Engineer: The target is a methyltransferase domain-containing protein from Acinetobacter.

Target sequence: MSQIFAELTQDQPHRPILEFALQYVDSSLPRVVIDCGCGAGNEAAFLLKHDYLVYAFDPSEAAQLACQHRFKNHPKFFFSNHIFEDYSYPSASIIVALFSLFFCAPSQIDHVFAKMKHALPQGGILLIQLLGQDDPWLSKQSQTMKGFNRQQIEQLFIEDYEILLNQETRTEHPNAYGKMKFWNFHTLILKKI

Starting binder: MDREMLADLLPMYLYMWLQEFKRKYREAIRRNPGARREVQRVIREYRRIYRRMWRRIRRRFRR

Predicted starting complex, target first:
């Protein structure tokens, strides 16, 4: 994550979709979360306030510095400077990857899914977003990004997960320069059976 | 991630933040219709926050 992203997002509250996902977590499971691509730590801040232990990772130095400043010596916050592919996923009750899995290498993403699945107990939650097959980023980034359709998503998770949310976003929105960008991505809440 | 991808991502990141809040509060109205006016006030406040943050993003990319 770049310095610009951290600068412009650090004053925002956590994303409300996190609260929706937390409603599904069995209260008997440990209060442990992995925040994948944590950025400036907006989700981590909320989780720490609600007594979760947070393992966070982000490959960017800007995220590391922002989180070090924000959380300093907080006893329940642990940061690693890693990408999805290199992270060692500890056992956790919830894994969160919001606006971050888009950038996982296509050749590695199935392996990353396997690691995330292994880290969760029965009743554990994945809150993730995946780029859709119709997003125009794929026309220029096909070697570095993988797009998914609903059928592929169902096949990835049908055997071992209940799909609690599969929200496909298909919309145009102006970018920072005022140019319209078509967006296609999926927001998923998945519960391990 | 390059500057052009950030120019796409930051506005969508913020837009989805607003949609998630609106969904949360529309569900609250469905469960308790008597709270409709109070919830609508909260949504208007979040729209003001959204517009302020959107202006900051645009300003940052003009430099």
């Amino acid at each position: 994550m770049s310095q610009i992203f951290a600068e412009l997002t650090q004053d925002q509250p956590h994303r409300p979709i996190l609260e929706f996902a937390l409603q599904y977590v069995d209260s008997s499971l440990p209060r442990v979360v992995i925040d994948c691509g944590c950025g400036a730590g907006n989700e981590a801040a909320f989780l720490l306030k609600h007594d979760y232990l947070v393992y966070a990772f982000d490959p960017s130095e800007a995220a590391q510095l922002a989180c070090q400043h924000r959380f300093k010596n907080h006893p329940k916050f642990f940061f690693s400077n890693h990408i999805f592919e290199d992270y060692s996923y500890p056992s956790a009750s919830i894994i969160v990857a919001l606006f971050s899995l888009f950038f996982c290498a296509p050749s590695q993403i199935d392996h990353v899914f396997a690691k995330m699945k292994h880290a969760l107990p029965q009743g554990g939650i994945l809150l993730i977003q995946l780029l859709g097959q119709d997003d125009p980023w794929l026309s220029k980034q096909s070697q570095t990004m993988k797009g998914f359709n609903r059928q592929q998503i169902e096949q990835l998770f049908i055997e071992d997960y209940e799909i609690l949310l599969n929200q496909e976003t298909r919309t145009e929105h102006p970018n920072a320069y005022g140019k319209m960008k078509f967006w296609n991505f999926h927001t998923l809440i998945l519960k391990k059976i | 991630m390059d500057r052009e991808m950030l120019a796409d991502l930051l506005p969508m990141y913020l837009y989805m933040w607003l949609q998630e809040f609106k969904r949360k509060y529309r569900e609250a109205i469905r469960r308790n219709p008597g709270a409709r006016r109070e919830v609508q006030r909260v949504i208007r406040e979040y729209r003001r926050i959204y517009r302020r943050m959107w202006r900051r993003i645009r300003r940052r990319f003009r430099r």

Analyst: All structures and binding effects here come from computation rather than measurement.

Engineer: Up, down or flat: how does A7Y+M12I+W54F in the binder affect binding?

Analyst: Down, by prediction. In helix 1, position 12 keeps target H173 and W183 but loses F185, perhaps because isoleucine reaches less far than methionine. Y7 and F54 retain their predecessors' contacts, though no mutation is isolated.

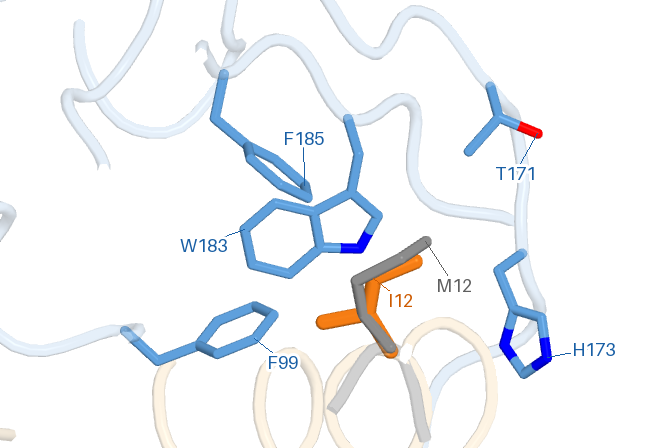
M12I beside target H173, W183 and F185, with the old side chain gray, the new orange and target residues blue. The close-ups each come from a single predicted structure, whose polar contacts are dashed; a bond that most other predictions lack is treated as absent in the text.

Engineer: Is M5S+W17I+E27I a stronger or weaker binder than the template, our running best?

Analyst: Neither; it is predicted to bind equivalently. Along helix 1, serine at 5 keeps only target W137, and I17 gives up target P13. I27 settles against target F20, possibly compensating.

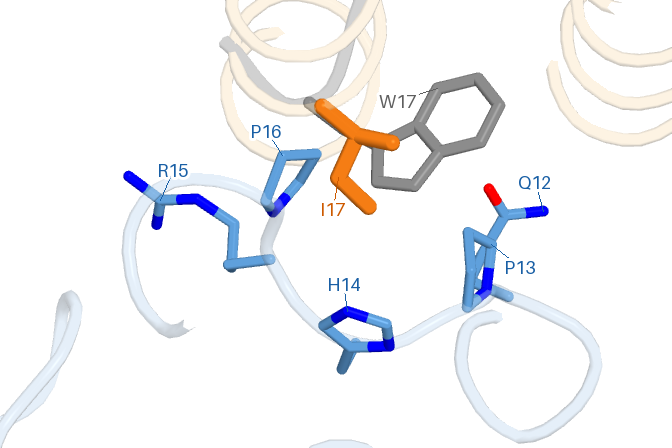
W17I beside target P13 and R15.

Engineer: What's Y13Q+R47E+I49L likely to do to binding?

Analyst: Likely enhance it, so this becomes the template. Q13 trades the tyrosine's broad contacts for a hydrogen bond to target Q12, while staying against target F99. On helix 2, L49 newly reaches target P13; position 47 stays clear of the target. Either new contact could contribute.

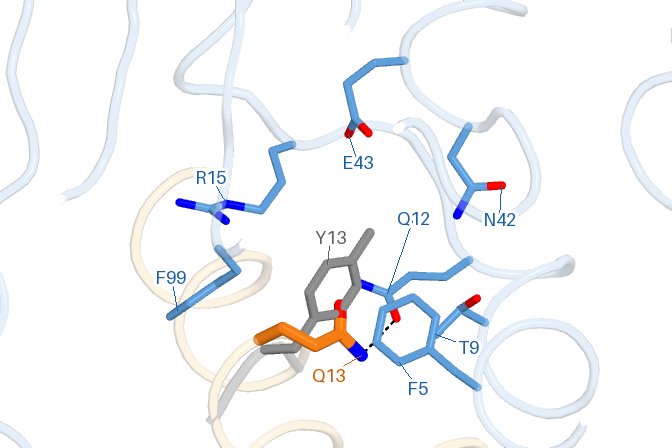
Y13Q among target F5, Q12 and F99.

Engineer: Estimate whether L9F+E20Y+I57Y improves, impairs or maintains binding.

Analyst: Likely impairs. F9 touches more of the target's aromatic patch, and Y57 moves from target A176 to L8. But Y20 forfeits the glutamate's salt bridge to target R15 and hydrogen bond to the I17 backbone, which its new hydrogen bonds may not repay.

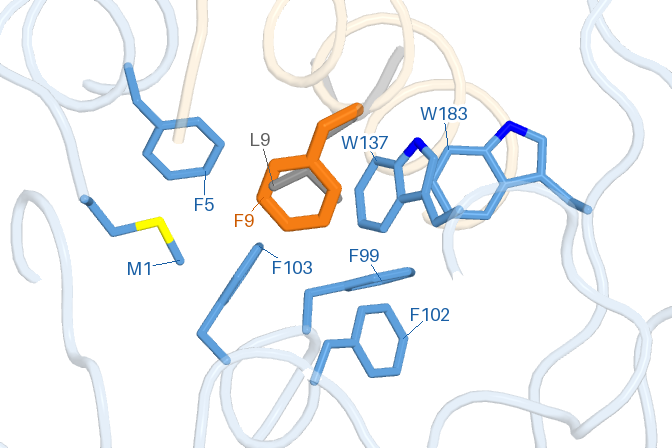
L9F among target F5, F99, F102, F103 and W137.

Engineer: Suppose D2S+D8E+P11A were present. Would this become a poorer binder?

Analyst: No, it is predicted to be about as good. The longer E8 keeps the hydrogen bond to target W137, though not to N175. A11 touches target N175 but no longer A176, and position 2 remains peripheral.

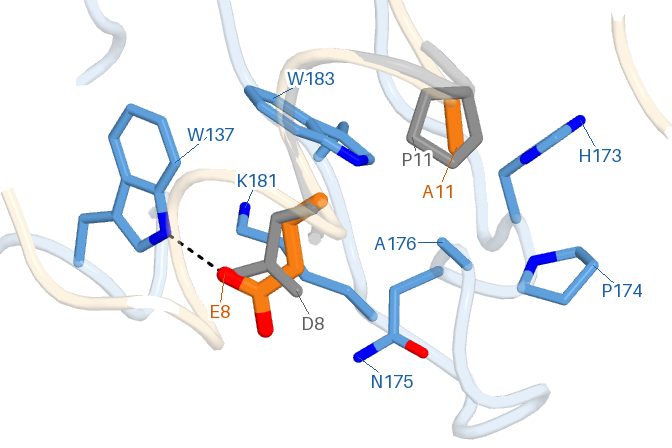
D8E and P11A near target W137, N175 and A176.

Engineer: Up, down or flat for D2S+D8E+M16Q?

Analyst: Flat, in the prediction. E8 again hydrogen-bonds to target W137, and S2 makes no lasting contact. Q16, similar in length to methionine, rests against the same target rings, F99 and F185.

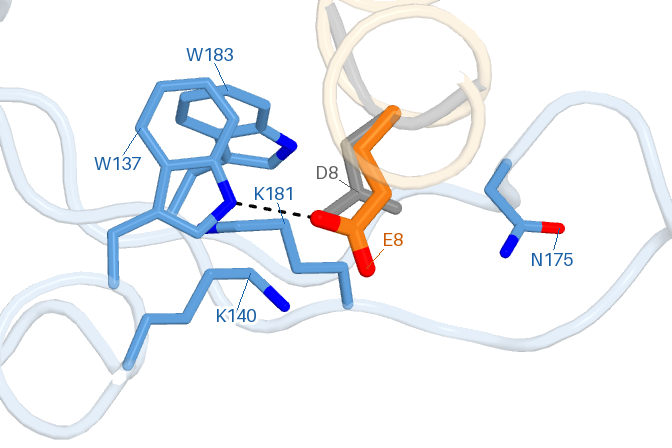
D8E near target W137, N175 and K181.

Engineer: Which better describes M16Q+Q40R+M53L: stronger than the template, or weaker?

Analyst: Neither; predicted binding is equivalent. Q16 again preserves the methionine's contacts, and position 40 lies outside the interface. On helix 2, L53 keeps target Q12 and drops D11, apparently a dispensable contact.

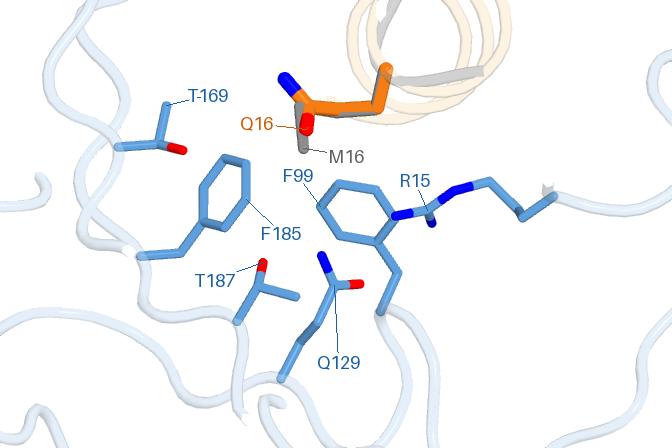
M16Q beside target F99 and F185.

Engineer: What's M5R+L10S+E20D likely to do?

Analyst: Likely diminish binding greatly. No reliable bound arrangement emerges, so the new contacts are unknown. In the template, M5 lies against target F103, W137 and M145, L10 against target F5 and L8, and E20 pairs with target R15. Losing hydrophobic side chains while shortening the acid could undermine several attachment points together.

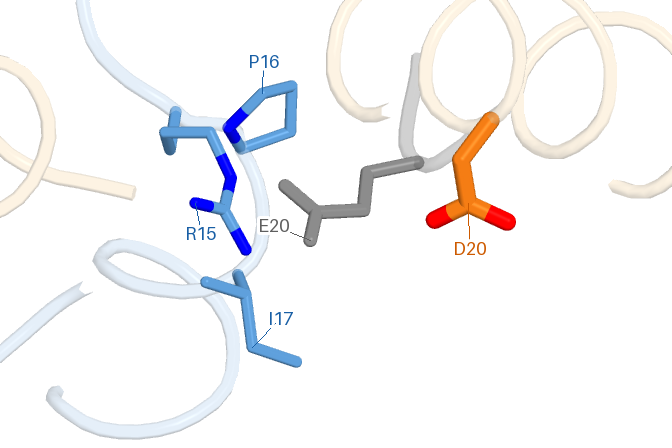
E20D laid onto the template's pose, near target R15, P16 and I17.

Engineer: Does D2S+M16Q+R56K improve, impair or maintain binding?

Analyst: Likely maintains. Lysine keeps the positive charge at 56 and the salt bridge from helix 2 to target D11. S2 only grazes the target, and Q16 holds its usual contacts.

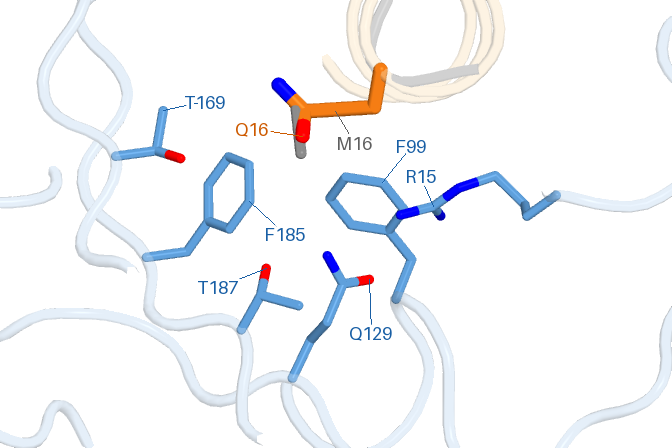
M16Q next to target F99 and F185.

Engineer: With Y15N+R23E+M53L, would the binder be poorer?

Analyst: No, about as good, by prediction. N15 still touches target H173 without a ring, and L53 still meets target Q12. E23 loses the arginine's hydrogen bond to target Q167, seemingly at little cost.

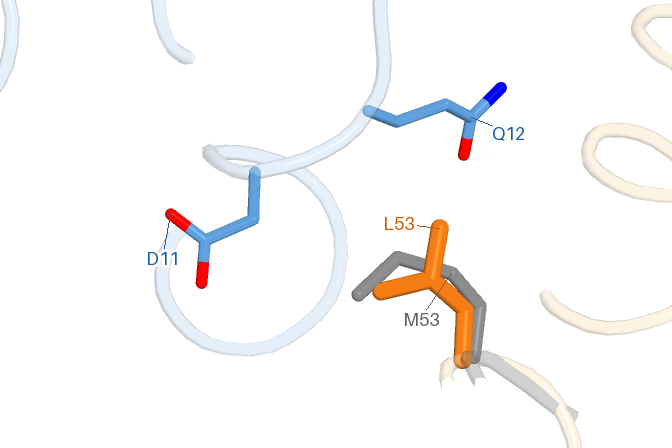
M53L near target D11 and Q12.

Engineer: Does Y15N+E20R+Y50W send binding up, down or leave it flat?

Analyst: The prediction is down. N15 behaves as before, but R20 reverses the charge beside target R15, losing the salt bridge despite finding target Q167. W50 also loses the tyrosine's hydrogen bond to target H173. Either loss could matter.

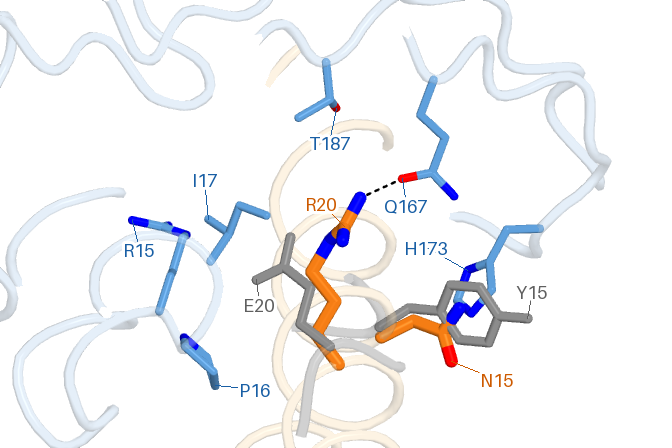
E20R and Y15N with target R15, I17, Q167 and H173.

Engineer: Is P11D+F21L+F61H stronger or weaker than the template?

Analyst: Much weaker, as modelled. D11 exchanges proline's contacts with target N175 and A176 for a hydrogen bond to H173. Near the binder's C-terminus, H61 keeps target Y177 but leaves I4 and A176. Polar groups may suit these sites poorly, even though L21 sits closer against target P16.

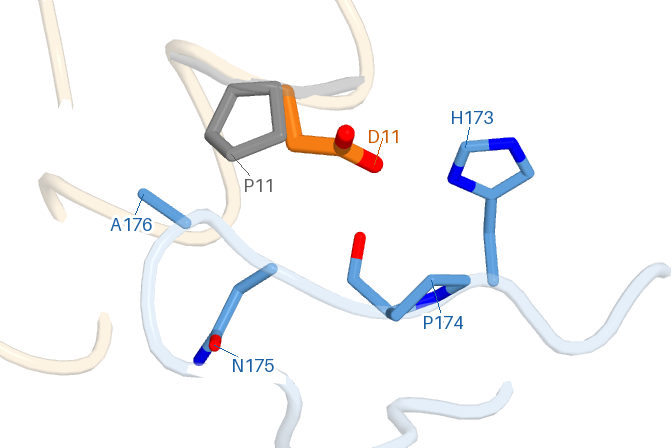
P11D beside target H173, N175 and A176.

Engineer: What should we expect from L14T+W17F+F21Y?

Analyst: Likely diminished binding. In helix 1, F17 loses the tryptophan's contact with target R15 and its hydrogen bond to the H14 backbone. Yet Y21 takes over that bond, and T14 hydrogen-bonds to target Q12, so the contacts offer no clear explanation.

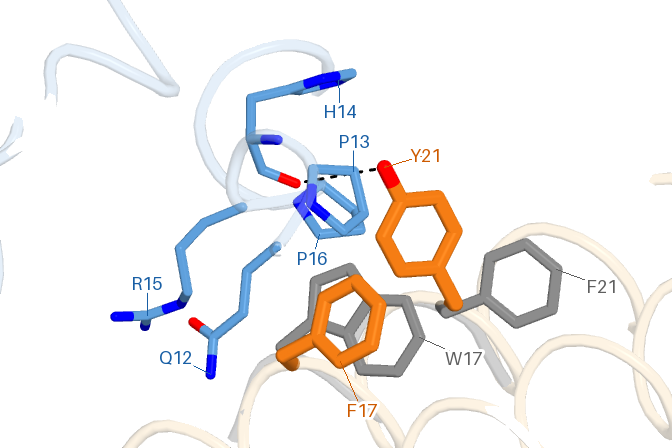
W17F and F21Y along target P13, H14, R15 and P16.

Engineer: Estimate the effect of M1Q+L10K+K24R.

Analyst: It likely impairs binding. R24 preserves the salt bridge to target E19, but Q1 leaves target F103. K10 abandons target F5 and L8, making only a backbone hydrogen bond to target Q12. Lost hydrophobic contact is a plausible cause.

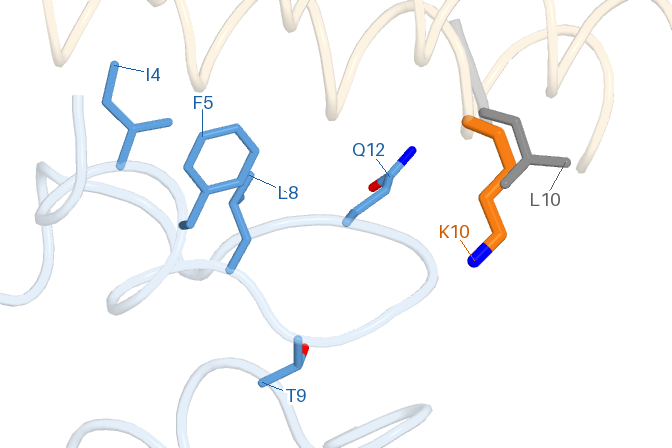
L10K near target F5, L8 and Q12.

Engineer: Suppose we had L10Q+R23Y+F61L. A poorer binder?

Analyst: Yes, a far poorer one is predicted. Q10 still touches target F5 and L8, but puts a polar amide against them. The smaller L61 loses target I4, and Y23 swaps the hydrogen bond to target Q167 for contact with F20. Positions 10 and 61 are my suspects, though neither is isolated.

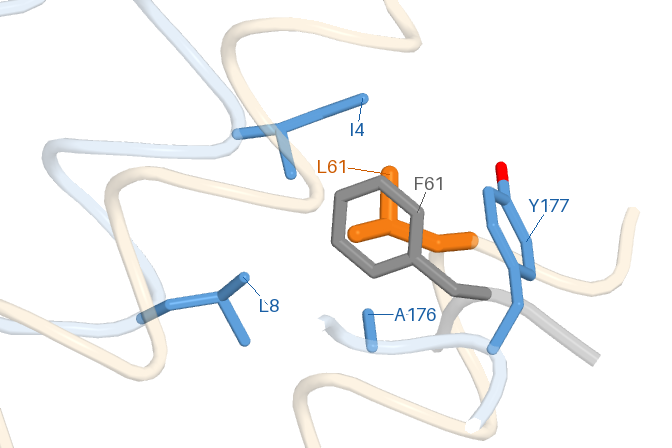
F61L near target I4, A176 and Y177.

Engineer: Up, down or flat with P11D+E20L+L49F?

Analyst: Far down, by prediction. L20 touches only target I17, with no salt bridge to R15. D11 again loses target A176, while F49 retains target P13. Removing a paired charge and adding an unpaired one may both hurt.

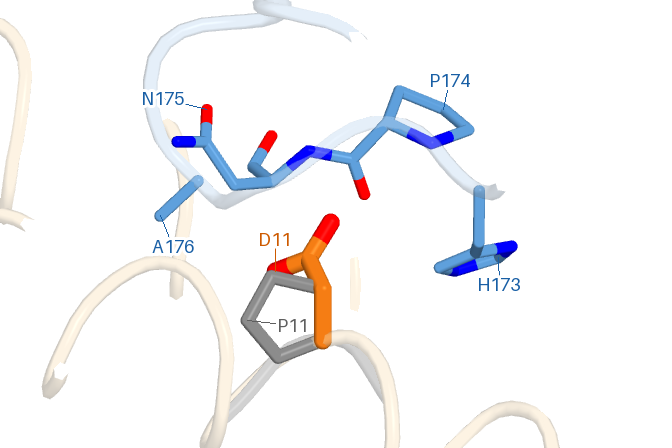
P11D near target H173, N175 and A176.

Engineer: Stronger or weaker with D2Y+Q13W+R23F?

Analyst: A weaker binder, as computed. W13 touches target T9, Q12 and F99 but lacks the glutamine's hydrogen bond. Binder L14 and L49 lose their contacts too, suggesting its bulk displaces neighbours. F23 trades target Q167 for F20, and Y2 finds no steady partner.

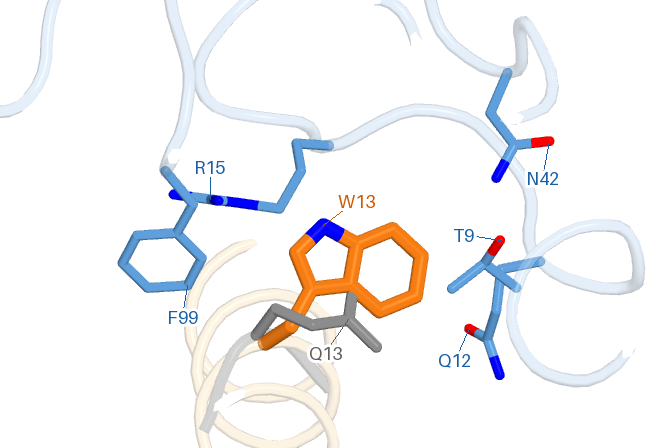
Q13W among target T9, Q12 and F99.

Engineer: What's P11A+M16Q+F21V likely to do to binding?

Analyst: Likely enhance it, making this the template. V21 rests against target P16, which phenylalanine only brushed. A11 keeps target N175, Q16 keeps target F99 and F185, and binder E4 gains a salt bridge to target K179. Alanine also suits a helix better than proline. However, P11A and M16Q each appeared in flat candidates, so the gain may come from F21V or the combination.

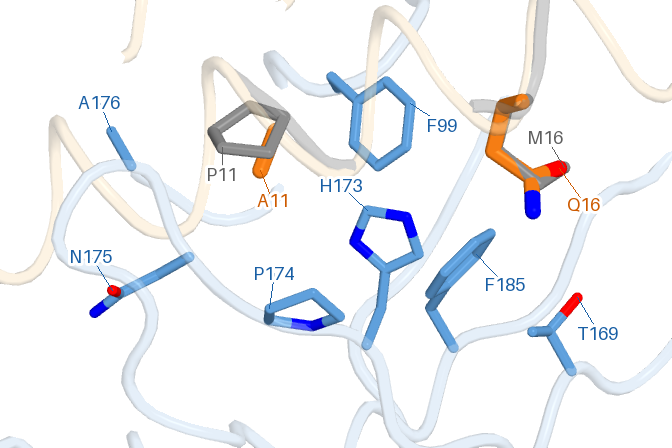
M16Q and P11A with target F99, N175 and F185.

Engineer: Which design is best overall?

Analyst: That one, predicted to bind better than the start. It carries P11A+Y13Q+M16Q+F21V+R47E+I49L.

Final binder: MDREMLADLLAMQLYQWLQEVKRKYREAIRRNPGARREVQRVIREYERLYRRMWRRIRRRFRR

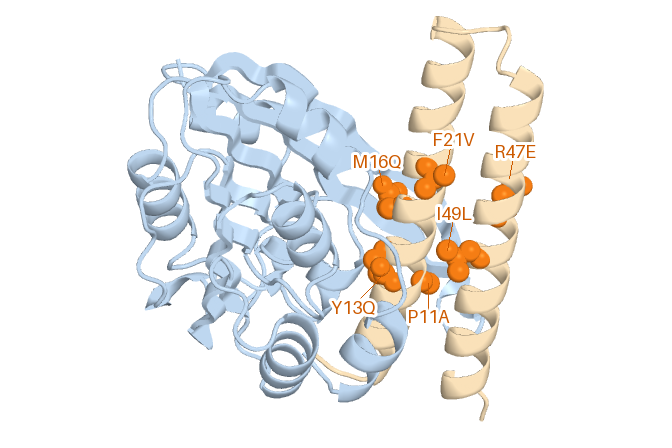
The final complex, target pale blue and binder pale orange, with side chains that differ from the start as orange spheres.

Engineer: What does this target want from a binder?

Analyst: The predictions favor a hydrophobic face on helix 1: binder L6, L9, L10 and M12 covering target F5, L8, F99, F103, W137 and F185. Polar partners flank it, with binder D8 hydrogen-bonding to target W137, Q13 to target Q12, and E20 pairing with target R15. Modest side chains suit binder positions 11 and 21. From helix 2, they favor L49 against target P13, a positive charge at 56 for target D11, and phenylalanine at 61 against target A176 and Y177.

Binder position 8 accepts either acid, 16 methionine or glutamine, and 53 methionine or leucine. The predictions argue against replacing E20 or F61, polar residues at 10, aspartate at 11 and tryptophan at 13. Every such candidate has weaker predicted binding, but because mutations come in groups, each position's role remains an inference.